Client: A tryptophan, with its broad aromatic face, stands out in this site on the N-acetyltransferase YafP from Planctomycetota. How does the starting minibinder meet it?

Target sequence: MNSALQIRKFVSADGDSCHQLFYDTVRRVNCRDYSTVQVDAWAGAVLDAETWVRRFDGNSAYVVERDGAIVGFTDMTPDGYLDRLFVSADHQRQGIATMLLRAIKSAAKNDSLTRIHTQASITAKPFFLSRGFKIVAEQTVECLGVELTNFVMELTLRD

Starting binder: QFLSKEELIYRLFSDVVEEFFEKYLGDEDYVEALEAMSDEELDEIQKAFEEFLEEYAEKNGIDDEETIERLLEIFEQFIRAYKKGDDVAAHPQ

Consultant: Every structure and outcome here comes from calculation, not experiment. That residue is the target's Trp42, and binder His91 and Pro92 rest against it. Nearby, binder Val88 sits among target Leu85, Ala97 and Phe127, while the binder's helices cover target Leu129, Ser130 and Arg131. Replacements are always in the binder, and each variant is compared with the parent, the best design so far.

Client: What do Lys84Tyr and Gln93Pro do?

Consultant: They give a better predicted binder, which becomes the parent. Lys84, in helix 4, only grazes target Arg93, whereas tyrosine lies against it, plausibly because a ring suits arginine better than another positive charge. At the binder's tip, proline turns loose contacts into packing with target Val141 and Cys143. Either change could be responsible.

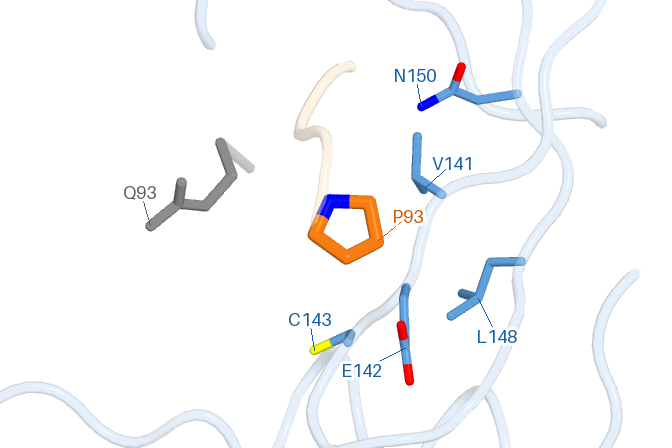
Gln93Pro near target Val141 and Cys143, with the old binder laid onto the new pose, the old side chain gray, the new orange and target residues blue. Throughout, dashed lines are the polar contacts of just the one model drawn; the text counts only contacts that most of the models share.

Client: And Tyr30Asp, Glu35Lys, Asp39Ser and Tyr84His?

Consultant: That variant ranks far worse, with no reliable placement on the target. In the parent, Glu35 of helix 2 forms salt bridges with target Arg102 and Arg131, so lysine there may be repelled. The tyrosine beside target Arg93 also goes, leaving the cause uncertain.

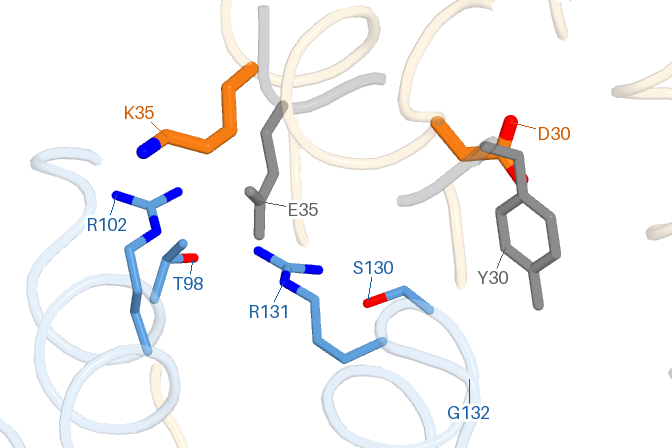
Glu35Lys and Tyr30Asp, with target Arg102, Ser130 and Arg131.

Client: How about Glu7Asp with Ala90Ser?

Consultant: The modelled interaction gets weaker. Glu7, in helix 1, hydrogen-bonds to the backbone of target Glu138; the shorter aspartate loses that bond and leaves like charges close together. In the binder's strand, Ser90 trades alanine's packing on target Phe128 for a hydrogen bond to the target's Asp83 backbone.

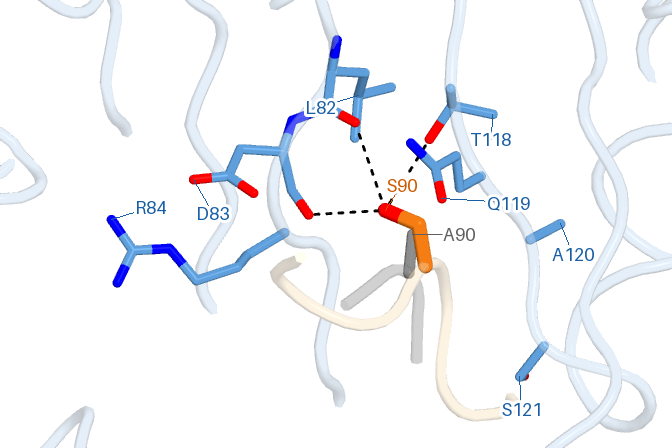
Ala90Ser, with target Asp83, Arg84 and Gln119.

Client: What about Ile74Met and Ala90Leu?

Consultant: The calculation strongly disfavors them. Position 74 skims target Leu129 either way. Leu90 keeps the contact with target Phe128 and adds a backbone bond to target Leu85, while binder Tyr10 switches its hydrogen bond from target Lys125 to Glu138. Leucine may be too bulky, but the contacts don't explain the drop.

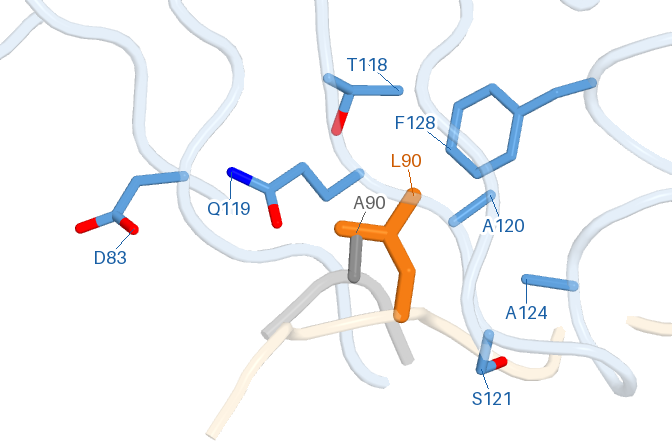
Ala90Leu, with target Ala120, Ala124 and Phe128.

Client: Suppose we take Glu35Asp, Phe78Met, Asp87Leu and Ala90Ser.

Consultant: This set is predicted to strengthen binding, and all four carry forward. Asp35 keeps the salt bridge to target Arg131 but loses the one to Arg102. Met78 covers target Leu129 and Ser130 as phenylalanine does. Leu87, in the loop before the strand, gains a backbone hydrogen bond to target Gln92, while Ser90 makes only light contacts. Serine now appears in both a better and a poorer variant, so its own effect is unclear.

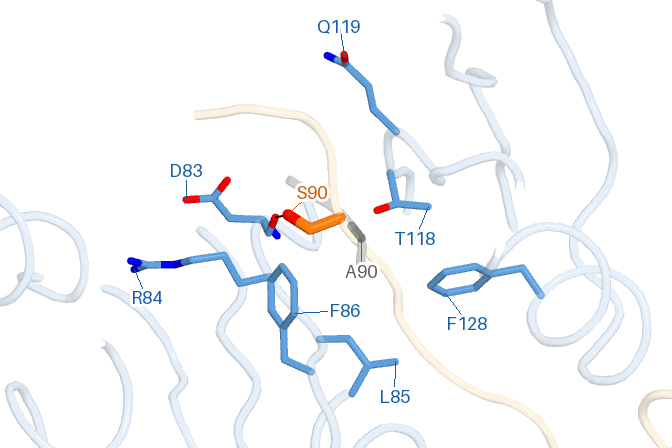
Ala90Ser, with target Leu85, Phe86 and Phe128.

Client: Where do Ser38Thr and Ile74Thr leave us?

Consultant: They rank about level with the parent, which stays. Loop position 38 has no lasting target contact, and position 74 still just brushes target Leu129, so both seem peripheral.

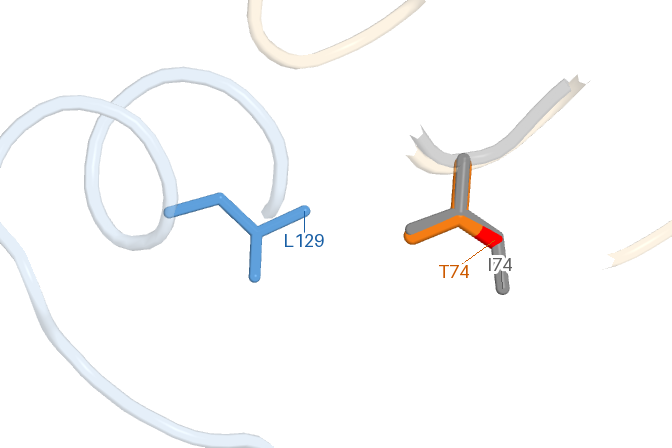
Ile74Thr beside target Leu129.

Client: Then Asp29Tyr, Tyr30Asp, Ile74Ala and Tyr84Arg?

Consultant: The result is a much poorer predicted binder, without a dependable pose. The first three positions touch the target little in the parent. Arg84, however, would put a positive charge where tyrosine meets target Arg93, which is one possible cause.

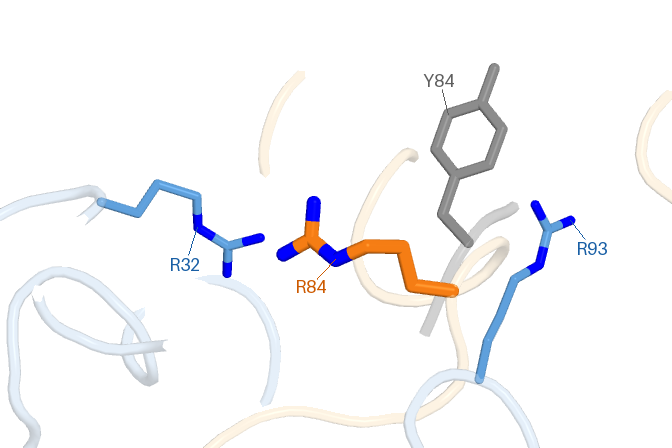
Tyr84Arg, with target Arg32 and Arg93.

Client: What happens with Gly85Thr and Pro92Gly?

Consultant: They are predicted to weaken binding greatly. Thr85 gains a backbone bond to target Arg93 and packing on target Phe127. But Pro92 rests on target Trp42 and Val141, and glycine gives up both. Losing proline's nonpolar ring and rigidity may outweigh the gains, though the loop may also need its glycine at 85.

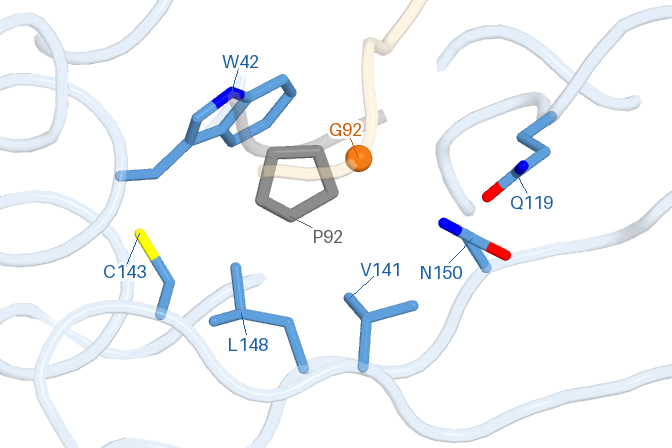
Pro92Gly, with target Trp42 and Val141.

Client: And Tyr10Trp, Ser14Trp, Tyr82Phe and Ala89Ser?

Consultant: These rank far worse, and no trustworthy complex emerges. The parent's Tyr10 nestles against target Ile135 and Phe151 and hydrogen-bonds to Glu138, while its Tyr82 bonds to the target's Ser130 backbone. Both hydroxyls disappear, and two bulky rings enter helix 1; any of this could matter.

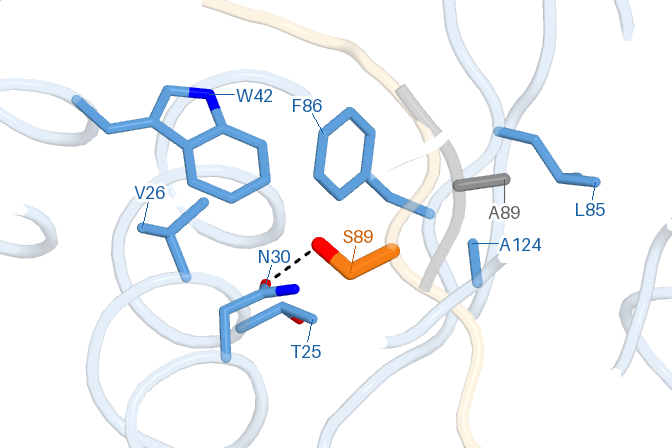
Ala89Ser, with target Leu85, Phe86 and Ala124.

Client: How do Ser14Glu and Tyr84Asn fare?

Consultant: They are heavily disfavored by the calculation, leaving the pose uncertain. Ser14 has only a glancing contact with target Lys134, so the clearer loss is tyrosine's broad surface against target Arg93, which asparagine probably cannot match.

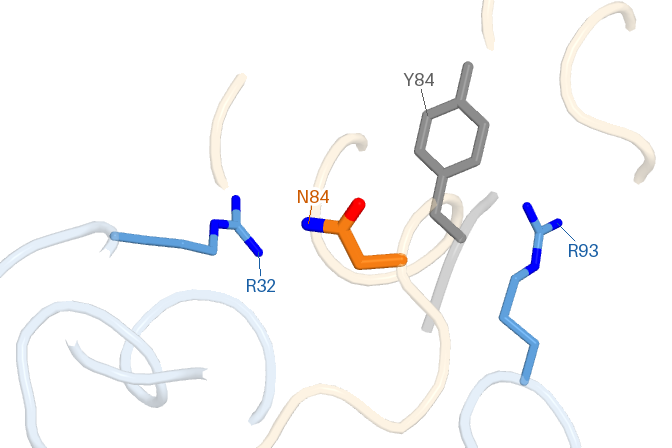
Tyr84Asn, with target Arg32 and Arg93.

Client: What of Phe13Pro with Asp29Leu?

Consultant: This is a far poorer predicted binder, with no settled pose. Phe13 hardly reaches target Leu129 and Asp29 has no stable partner, so lost contacts explain little. Proline lacks a backbone amide hydrogen and may disrupt helix 1.

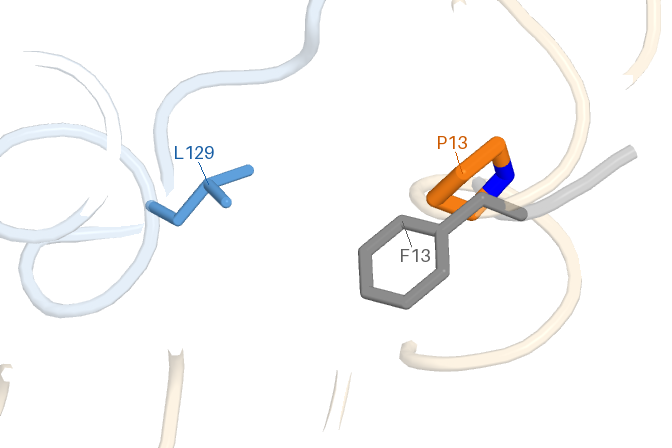
Phe13Pro near target Leu129, with the variant laid onto the earlier design's pose.

Client: Now Tyr10Trp, Met78Phe, Ala89Ile and Ser90Val?

Consultant: The variant ranks much worse and cannot be placed reliably. The strand's small Ala89 and Ser90 lie near target Leu85 and Phe86, where branched side chains may not fit. Tyr10 is replaced too, so crowding is only one explanation.

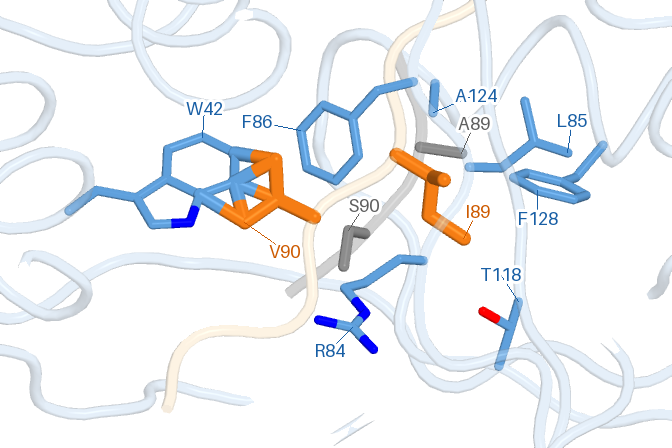
Ser90Val and Ala89Ile, with target Leu85, Phe86 and Ala124.

Client: What comes of Glu7Tyr and Pro93Met?

Consultant: The modelled interaction becomes much weaker. Tyr7 gains packing on target Val136 and Ala137, but binder Tyr10 loses its bond to target Glu138. In this parent, Pro93 fits against target Phe22, Trp42 and Ala45, whereas methionine makes only faint contacts. A compact ring seems to suit that nonpolar patch better than a flexible chain.

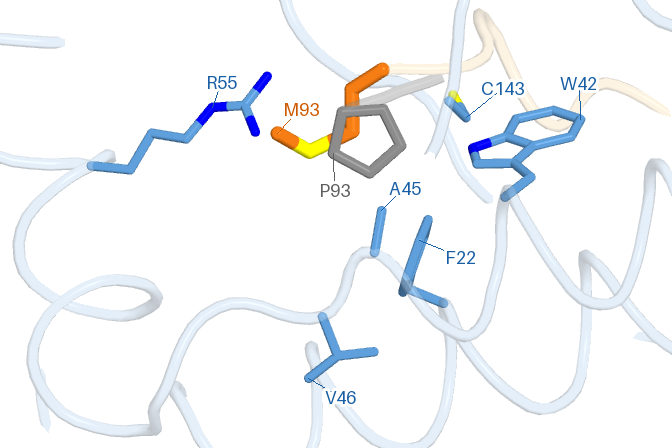
Pro93Met, with target Phe22, Trp42 and Ala45.

Client: And Glu18Met, Tyr84Phe, Val88Leu and His91Tyr?

Consultant: The calculation strongly disfavors this combination and finds no convincing pose. Leu88 and Tyr91 add bulk in and beside the strand, where His91 pairs its backbone with target Gln119. Phe84 keeps a ring but lacks the hydroxyl. Their effects cannot be separated.

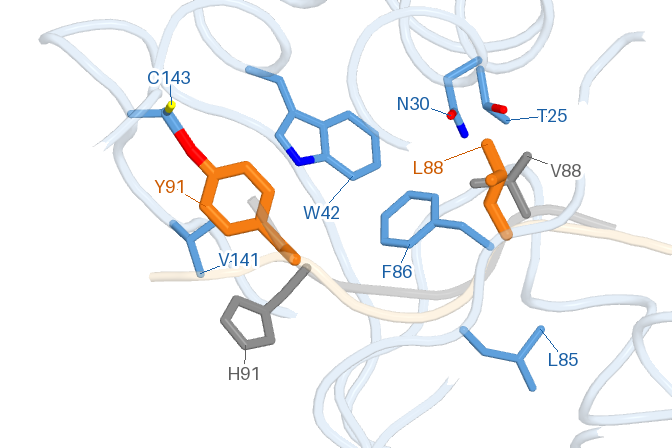
Val88Leu and His91Tyr, with target Trp42, Leu85 and Phe86.

Client: How about Tyr30Trp, Gln77Gly, Leu87Asp and Pro93Gln?

Consultant: Together they are predicted to weaken binding sharply. Trp30 gains contact with target Gly132, and Asp87 keeps the backbone bond to target Gln92. However, Gly77 loosens contact with target Pro126, Gln93 leaves the patch around target Trp42, and binder Tyr84 slips off target Arg93. The last two fit the earlier pattern.

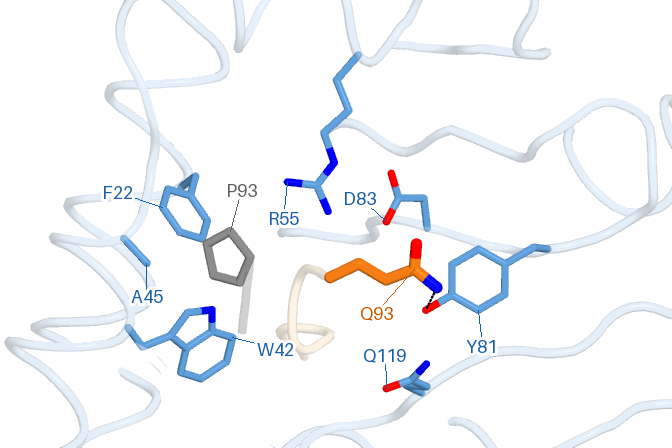
Pro93Gln, with target Phe22, Trp42 and Arg55.

Client: What do Tyr10Ser and Asp29Ala do?

Consultant: They rank far worse. Ser10 still touches target Ile135 but loses Phe151 and the hydrogen bond to Glu138. Position 29 has no persistent contact before or after, so the missing tyrosine is the likelier cause.

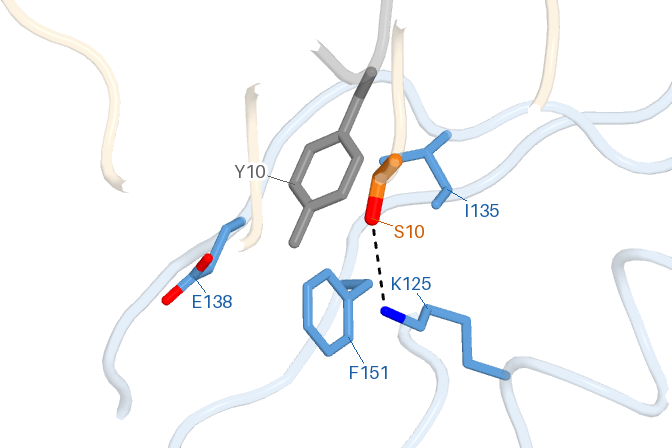
Tyr10Ser, with target Ile135, Glu138 and Phe151.

Client: And Asp35Glu, Ala36Gly, Gln77Ala and Tyr84Asn?

Consultant: Predicted binding is much weaker. Glu35 keeps the salt bridge to target Arg131, and Ala77 still rests on target Pro126. Asn84, though, scarcely reaches target Arg93, and binder Tyr10 loses its hydrogen bond. Gly36 makes no lasting contact but could loosen helix 2.

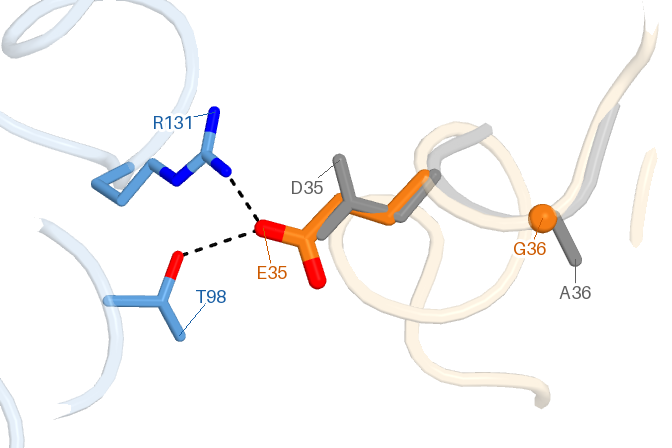
Asp35Glu and Ala36Gly near target Thr98 and Arg131, with the old binder laid onto the new pose.

Client: What about Phe13Tyr, Ser14Asn, Gln77Gly and His91Ala?

Consultant: This variant ranks better and becomes the parent. Tyr13 packs against target Leu129, and Asn14 hydrogen-bonds to the target's Ile135 backbone. Ala91 gives up histidine's backbone bond to target Gln119 but settles against target Arg84 and Phe86. Gly77 loosens contact with target Pro126, and binder Pro92 leaves target Trp42. The new contacts plausibly compensate, though no single replacement can take the credit.

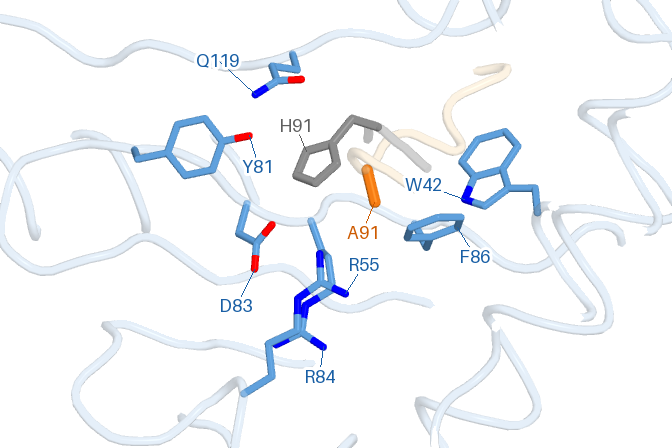
His91Ala, with target Arg84, Phe86 and Gln119.

Client: Which design is best overall?

Consultant: That last one, a far better predicted binder than the start, with a confidently modelled interface.

Final binder: QFLSKEELIYRLYNDVVEEFFEKYLGDEDYVEALDAMSDEELDEIQKAFEEFLEEYAEKNGIDDEETIERLLEIFEGMIRAYKYGDLVASAPP

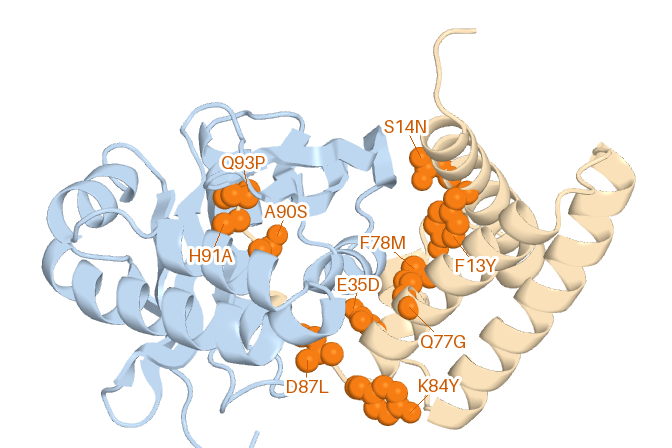
The whole final complex, with the target pale blue, the binder pale orange and side chains that differ from the start as orange spheres.

Client: So what does this target want?

Consultant: The predictions favor a strand with modest side chains, Val88, Ala89 and Ser90 followed by Ala91, making backbone bonds to target Leu85 and Val87. They favor prolines at 92 and 93, the latter against target Trp42, Val141 and Cys143. On the helices, they favor Tyr10 against target Ile135, Glu138 and Phe151, Tyr84 against target Arg93, and an acid at 35 facing target Arg131. Binder Tyr13, Met78 and Tyr82 cover target Leu129 and Ser130, with Asn14 bonding to the backbone nearby.

The calculations suggest avoiding bulk in the strand, positive charge opposite the target's arginines, proline within helix 1, and loss of Tyr10, Tyr84 or either terminal proline. Every variant combines replacements, so these preferences remain inferences.